A lone phenylalanine, set on a helix between a broad acidic surface and a short strand, was the most distinctive residue of the site. The target was a non-specific serine/threonine protein kinase from Caudoviricetes, possibly a single domain of it, and the binder was an 86-residue minibinder. All structures and binding outcomes were computed, and none came from experiment.

Target sequence: MRKLIGKGTFTKAYQISETEVEIVSICPAKECYALFSQGNTFAPVIEKIDYREDGFSVYNMPLYPKVTAPKKQLNAKAYAIYSELRKISCQYNMSYNSFVEAVEALNLSEDDKEQIIDIASDVANAIDCDDMGFEISPRNITTDDNGNLIMLDCFFSRKLLRSTRK

Starting design: QSKRTIEELEKRIKRLEEKLEYAQEKHKEFVEELEKVKEKKEKSGDDDDSREIMLKREAPLAAKAIKATAYRLERVLKELQEKKKQ

The two are predicted to dock like this:
């Protein structure tokens, strides 16, 4: 039996067992996560299982916790990374190239920068480099048992967002 | 912000090579499976439609990932070669 446990602009999340969630989403970023970002430190474990006629995709994902207090719920390194990414989350009209430049300027290790940019590259492949947007906040991240940062819904299509908000 | 060291560039190249190989393997897998589904090798009614539709979307995405990763790899290789000329 499915139980709705989350709802966002592009996405509905249904708990289907004690440990599993089914995601229904039109967001192209999740598709890229499922297909190409597995193994990335900041990407969720997620698998695409269906593509519907109405353009929505269906995914399986582990049940991740809500993050309401990032400083308390993320480990110290993850919180530092989150805090650095918050510095560029307020930028309007961010493209893929602008995002890469902004990340390269952050106070992060080269490995962390590279893994964040890998995700952005995967998303930009699906939606167009000039249409990519980025936002990071407690509502679009999660964590794991070790307090690592996982970016669930931080990248999006700006055109799609505009079409849903009109 | 200081320039990347040769060691950091080589590490990044290795990661990009692994990511490129993965994308190439996925693309090959999707294209081959799509060919099989189109030849009606698996004749499940509703499931065949869904699977063909998914593969027709996923194969082009994999091709885009190959192209993007190869471009990134080329840029880092250039940077490494320029640094070694010092």
């Amino acid at each position: 039996m499915r139980k709705l446990i989350g709802k966002g602009t592009f996405t509905k999340a249904y708990q289907i067992s004690e440990t599993e969630v089914e995601i229904v989403s039109i967001c192209p970023a999740k598709e890229c996560y499922a297909l190409f970002s597995q193994g990335n430190t900041f990407a969720p474990v997620i698998e695409k299982i269906d593509y519907r006629e109405d353009g929505f995709s269906v995914y399986n994902m582990p049940l991740y916790p809500k993050v309401t207090a990032p400083k308390k719920q993320l480990n110290a390194k993850a919180y530092a990374i989150y805090s650095e990414l918050r510095k560029i989350s307020c930028q309007y009209n961010m493209s893929y190239n602008s995002f890469v430049e902004a990340v390269e300027a952050l106070n992060l290790s080269e490995d962390d920068k590279e893994q964040i940019i890998d995700i952005a590259s995967d998303v930009a492949n699906a939606i167009d480099c000039d249409d990519m947007g980025f936002e990071i906040s407690p509502r679009n991240i999660t964590t794991d048992d070790n307090g690592n940062l996982i970016m669930l819904d931080c990248f999006f299509s700006r055109k799609l967002l505009r079409s849903t908000r009109k | 912000q200081s320039k990347r060291t040769i060691e950091e560039l080589e590490k990044r190249i290795k990661r990009l090579e692994e990511k490129l190989e993965y994308a190439q393997e996925k693309h090959k897998e999707f294209v081959e499976e799509l060919e099989k589904v189109k030849e009606k090798k698996e004749k499940s009614g509703d499931d065949d439609d869904s699977r063909e539709i998914m593969l027709k979307r996923e194969a082009p995405l994999a091709a885009k990932a190959i192209k993007a990763t190869a471009y990134r790899l080329e840029r880092v290789l250039k940077e490494l070669q320029e640094k070694k000329k010092q």

In the starting model, the binder's second helix covered that phenylalanine, target F36, with L61, A62 and A65, while I53, M54 and R57 lay against target Y51 on the strand. Binder R4, R12, R15, K19 and R72 formed salt bridges across the acidic surface, which comprised target E104, E110, E114, D118 and D122. Every swap below was made in the binder and compared with the best design so far.

## Design 1: position 22

For Y22R, the predicted call was no real difference in binding. Y22, on the first helix, had only grazed target L35 and F36, and the arginine was similarly distant from target F36 and Q38. Elsewhere, binder R15 lost its salt bridge to target D118. The position seemed too peripheral for a charge to matter, and the starting design was retained.

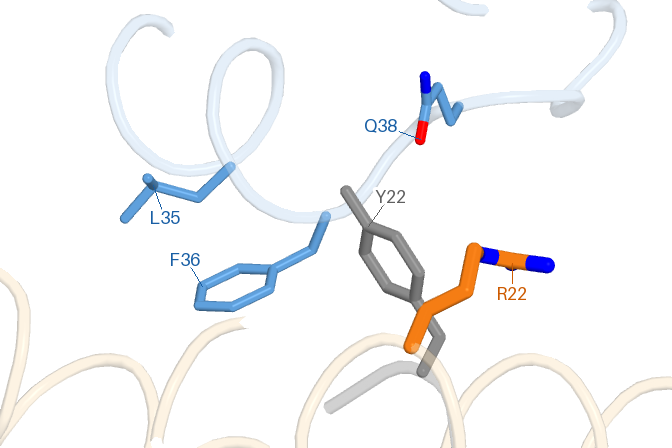
Y22R beside target L35, F36 and Q38, with the old side chain in gray, the new one in orange and target residues in blue. Only one of the repeated predictions is pictured each time, with dashes for its possible hydrogen bonds; the discussion ignores those that don't recur across predictions.

## Design 2: positions 54, 68 and 72

M54R+A68N+R72Y, introduced into the starting design, shifted predicted binding unfavorably. All three positions lay on the second helix, where M54 had rested on target D50 and Y51, A68 had skimmed target N125, and R72 had paired with target D118. The variant could not be placed reliably on the target, so its contacts were unknown. Giving up a salt bridge and a nonpolar contact was a plausible cost, but no single swap could be blamed. The set was dropped.

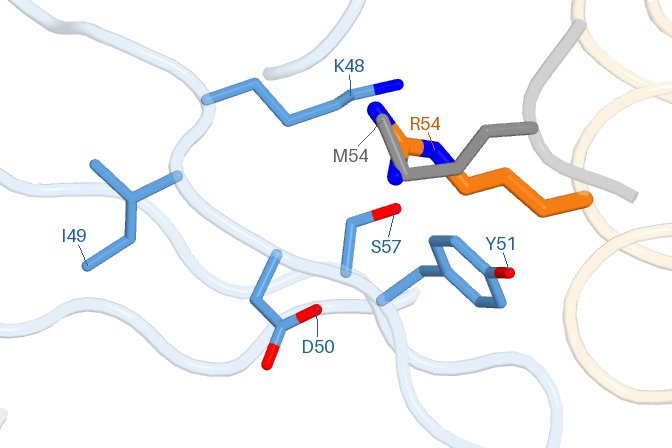
M54R with target K48, I49, D50, Y51 and S57.

## Design 3: position 8

With E8K, modelled binding deteriorated. E8, on the first helix, had been just within reach of target E110, and the lysine variant gave no dependable binding pose. A positive charge might have been expected to suit this acidic neighbor, so the contacts did not explain the result. E8 was kept.

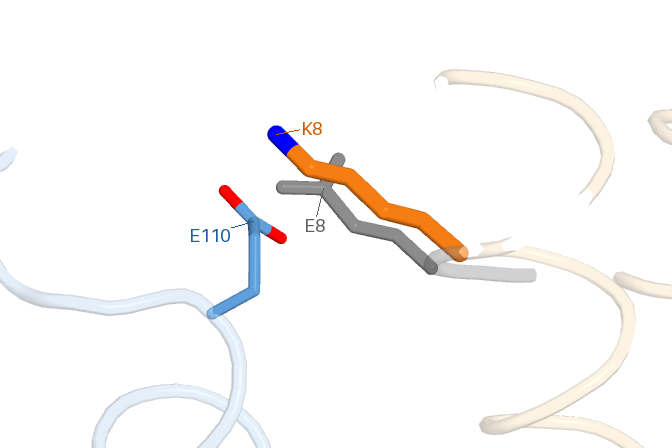
E8K next to target E110.

## Design 4: position 12

The binder was altered by R12F, and its predicted grip on the target tightened greatly. R12, on the first helix, had formed salt bridges with target E110 and E114. The phenylalanine instead lay against target E110, D111 and E114. Acidic side chains have nonpolar stems, and a ring covering these may have been worth more than exposed ion pairs, which compete with water.

Neighboring contacts also moved. Binder K19 gained packing and a salt bridge with target D118, and binder Y22 settled against target F36. Binder R15 lost its bridge to target D118, and K19 its hydrogen bond to the backbone of target F36. R12F was carried forward.

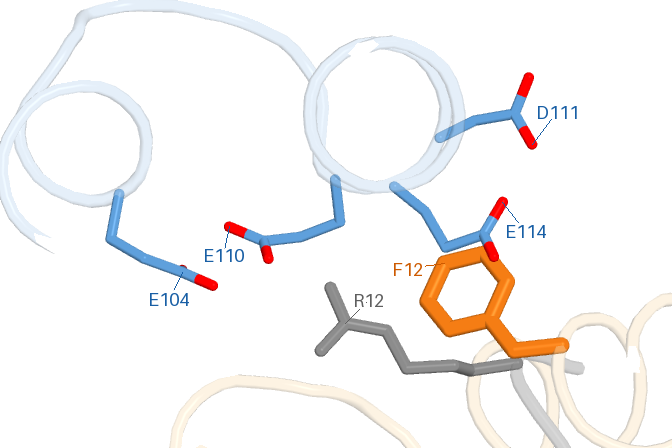
R12F among target E104, E110, D111 and E114.

## Design 5: positions 15, 22 and 57

The outcome of R15G+Y22F+R57K was a large loss of predicted binding. Binder R15 had bridged target D111 and E114 and touched Q115. Binder Y22 had contacted target F36 and hydrogen-bonded to the L35 backbone. Binder R57 had paired with target E31, lain against Y51 and bonded to the G55 backbone.

No trustworthy pose emerged for the variant. Glycine removed a charged side chain, phenylalanine removed a hydroxyl, and lysine offered fewer hydrogen-bond donors than arginine. Any of these could have contributed, and none was adopted.

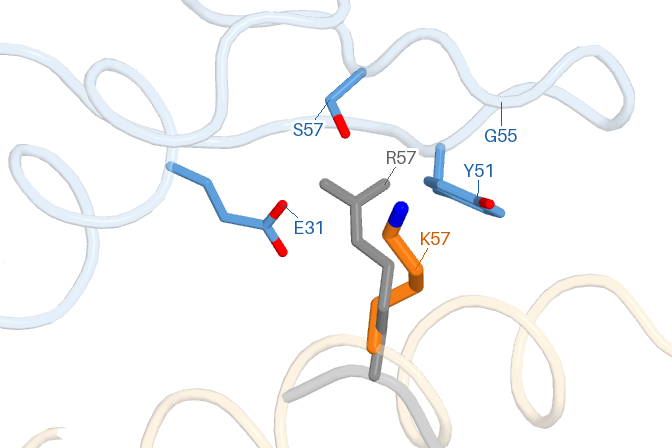
R57K with target E31, Y51, G55 and S57.

## Design 6: position 68

For A68G, the computed call was better binding. The alanine, on the second helix, had pressed against target N125, whereas the glycine scarcely reached it. Binder R72, one turn along, gained contact with target S121, and binder R15 lost contact with target Q115. Glycine usually destabilizes a helix, but removing the methyl group may have let this one sit more comfortably against the target. A68G joined R12F in the best design so far.

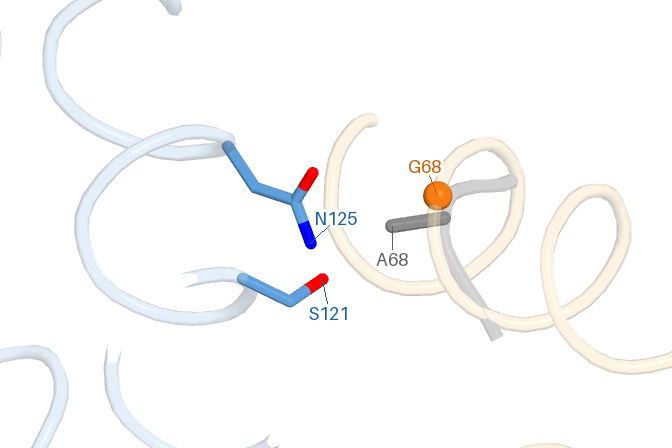
A68G facing target S121 and N125.

## Design 7: position 54

M54Y, placed in the best design so far, moved predicted binding in an unfavorable direction. Methionine and tyrosine both lay against target K48 and Y51, and binder R15 regained its contact with target Q115. These contacts did not account for the decline, although a rigid ring may have fitted the strand less well than methionine. M54 was retained.

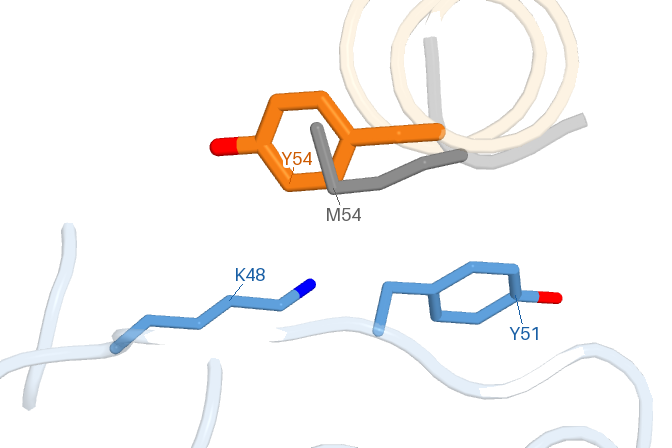
M54Y against target K48 and Y51.

## Design 8: positions 3, 30 and 65

With K3N+F30W+A65N, modelled binding improved. K3, in the N-terminal loop, had brushed target E110, and its replacement made no consistent contact. On the first helix, F30 had hardly reached target L35, while the larger tryptophan covered both L35 and F36. On the second helix, N65 kept the alanine's contact with target F36 and added a hydrogen bond to target D122.

Binder A62 also came against target F36. Binder Y22 lost its contacts with target F36 and the L35 backbone, and binder K19 lost its bridge to target D118. Fuller burial of the nonpolar patch and the new hydrogen bond were both plausible causes of the gain, but the swaps were not tested separately. All three were carried forward.

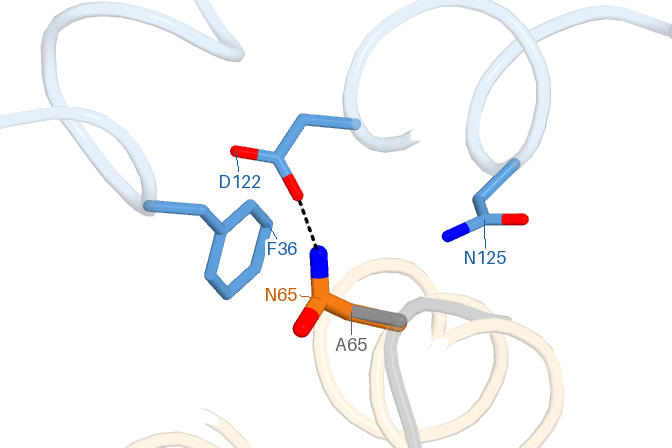
A65N with target F36, D122 and N125.

## Design 9: positions 16, 54 and 61

The binder was changed by L16H+M54Y+L61Y, and its expected hold on the target loosened greatly. Binder L16 had been marginally in touch with target D118, M54 had lain across target K48, D50 and Y51, and L61 had sat among target E31, F36 and A126. The variant's position on the target was too uncertain to assign contacts. Two added tyrosines may have crowded the face of the second helix, but this design alone could not show that. It was set aside.

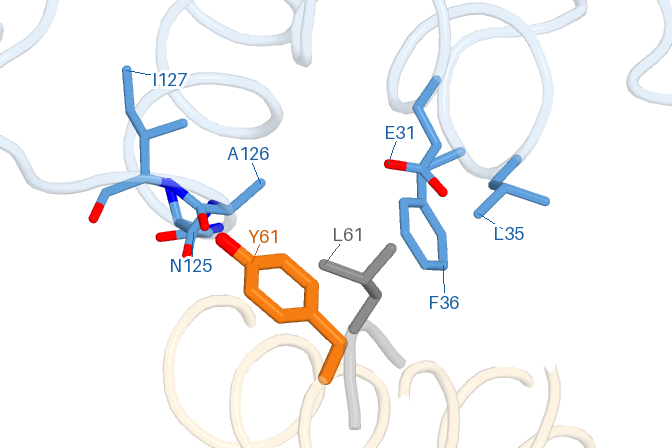
L61Y, with the variant laid onto the earlier design's pose, among target E31, L35, F36, N125, A126 and I127.

## Design 10: position 61

L61Y alone resulted in a loss of predicted binding. The tyrosine kept the leucine's contacts with target E31, F36 and A126 and also reached L35. Binder Y22 returned to target F36, and binder D49 moved away from the like charge of target E53. These changes looked favorable and did not explain the loss. The space beside target F36 may have suited a compact aliphatic side chain better than a long ring with a polar tip. L61 stayed.

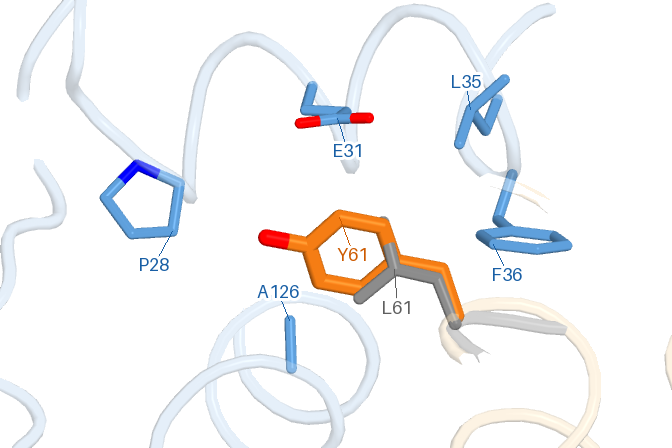
L61Y among target P28, E31, L35, F36 and A126.

## Design 11: position 54

For M54Y, now on the background from design 8, the predicted call was worse binding. Both side chains contacted target K48, D50 and Y51. Nearby, however, binder R57 lost its packing against target E31 and approached the positive charge of target K48, suggesting that the ring disturbed its neighbor. Tyrosine had now been disfavored here on two backgrounds, and methionine was kept.

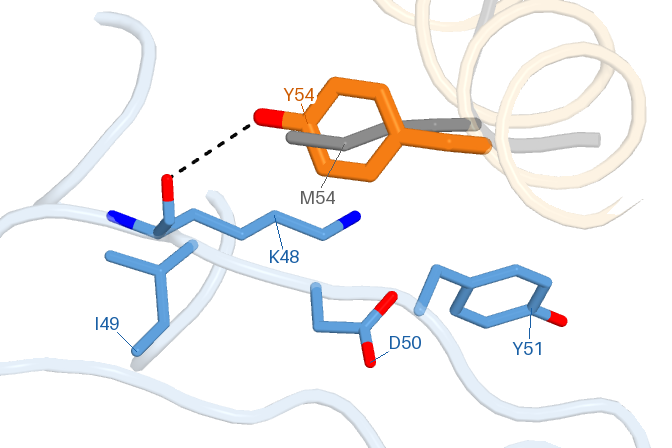
M54Y over target K48, I49, D50 and Y51.

## Design 12: position 16

L16H, placed alone in the best design so far, left predicted binding about where it was. The leucine, on the first helix, had been at the edge of target D118. The histidine hydrogen-bonded to target E114, and binder R72 gained contact with target I117. The new bond may have done little more than replace one to water. The swap was not adopted, and the single-swap results pointed to the two tyrosines as the likelier causes of the loss in design 9.

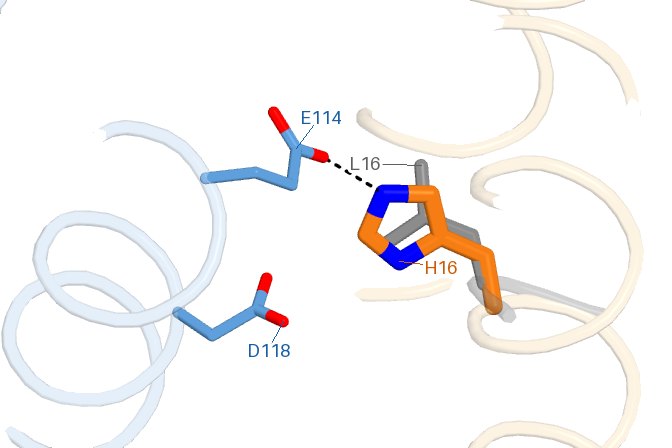
L16H near target E114 and D118.

## Design 13: positions 1, 50 and 51

With Q1S+S50T+R51A, computed binding held steady. At the binder's N-terminus, glutamine had grazed target E104, and serine grazed E104 and E110. Early in the second helix, S50 had made no lasting contact and T50 only brushed target D50, while neither R51 nor A51 engaged the target. These positions appeared to lie outside the working interface, and the swaps were not kept.

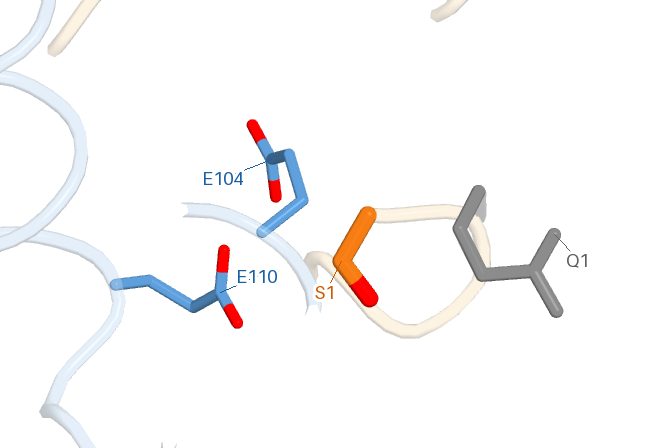
Q1S near target E104 and E110.

## Design 14: position 22

The binder was modified by Y22W, and its predicted grip stayed much as it was. The tyrosine had only skimmed target L35, whereas the tryptophan lay against both L35 and F36. Binder W30 already covered those residues, so a second large ring may have added little. As with arginine earlier, the position appeared tolerant, and Y22 remained.

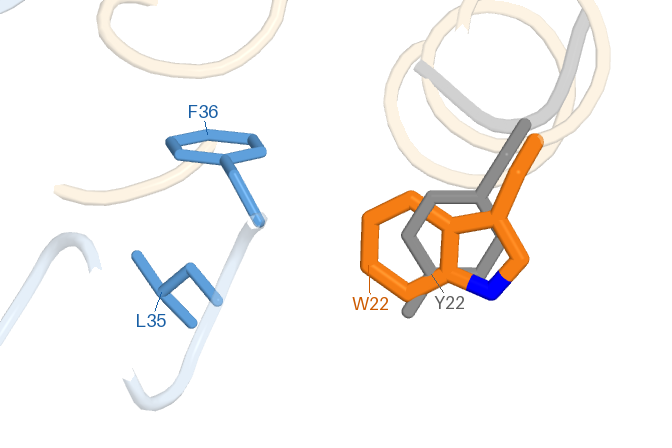
Y22W beside target L35 and F36.

## Design 15: position 58

E58V led to a loss of modelled binding. E58, on the second helix, had lain against target L35 and formed a salt bridge with target K48. Valine kept the L35 contact and reached target Y51 but could not pair with the lysine. Binder M54 also lost contact with target D50, while binder D49 drew away from target E53. The missing salt bridge was the likeliest cause, and valine's poor helix propensity may have contributed. E58 was retained.

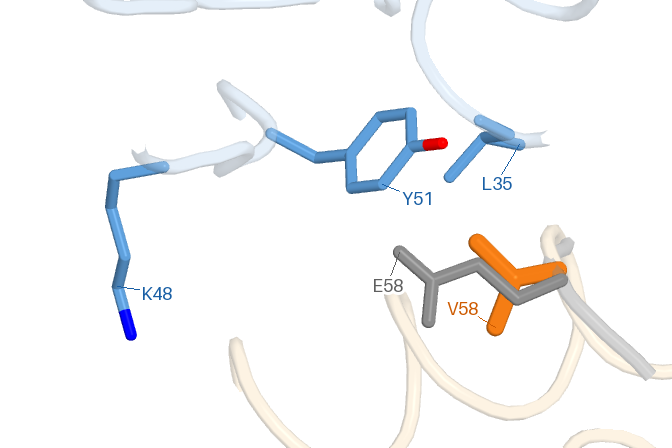
E58V with target L35, K48 and Y51.

## Design 16: position 64

For K64R, the predicted call was essentially no change in binding. The lysine, on the second helix, had made only glancing contact with target N125 and A126, and the arginine hydrogen-bonded to the backbone of both. Exposure to water and the cost of ordering a long side chain may have offset those bonds. The swap was not carried forward.

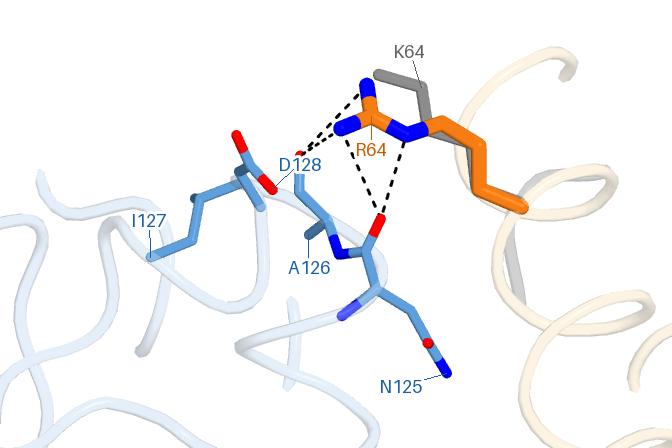
K64R next to target N125, A126, I127 and D128.

## The final design

The best design overall was design 8, which differed from the start by K3N+R12F+F30W+A65N+A68G. It was predicted to bind far better than the starting design, and its interface was modelled with confidence.

Final design: QSNRTIEELEKFIKRLEEKLEYAQEKHKEWVEELEKVKEKKEKSGDDDDSREIMLKREAPLAAKNIKGTAYRLERVLKELQEKKKQ

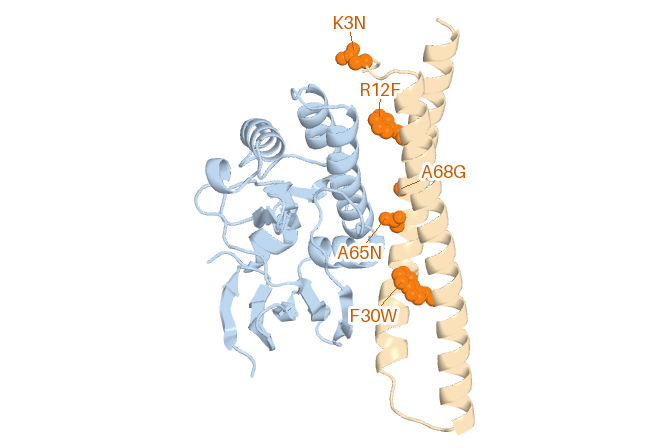
The whole final complex, with the target in pale blue, the binder in pale orange and side chains that differ from the start as orange spheres.

## What the target wants

The predictions favored close cover of target L35 and F36, supplied by binder W30, L61, A62 and N65, with N65 also hydrogen-bonding to target D122. W30 and N65 were supported only as part of a combined swap. Along the strand, binder I53, M54 and R57 lay against target Y51, flanked by salt bridges from R57 to target E31 and from E58 to target K48. The models preferred methionine at 54, leucine at 61 and an acid at 58.

On the acidic surface, the clearest predicted gain came from an aromatic ring at binder position 12, lying over target E110, D111 and E114. Binder R4, K11, R15, K19 and R72 supplied the surrounding salt bridges to target D111, E114, D118 and D122. Opposite target N125, glycine was favored over alanine at position 68.

The predictions argued against tyrosine at 54 or 61, valine at 58 and lysine at 8, and against the combined swaps that replaced R15 and R57 or M54 and R72. Extra contacts at positions 16, 22 and 64 brought no clear benefit, so neither added charge nor added contact alone was a reliable guide to better predicted binding.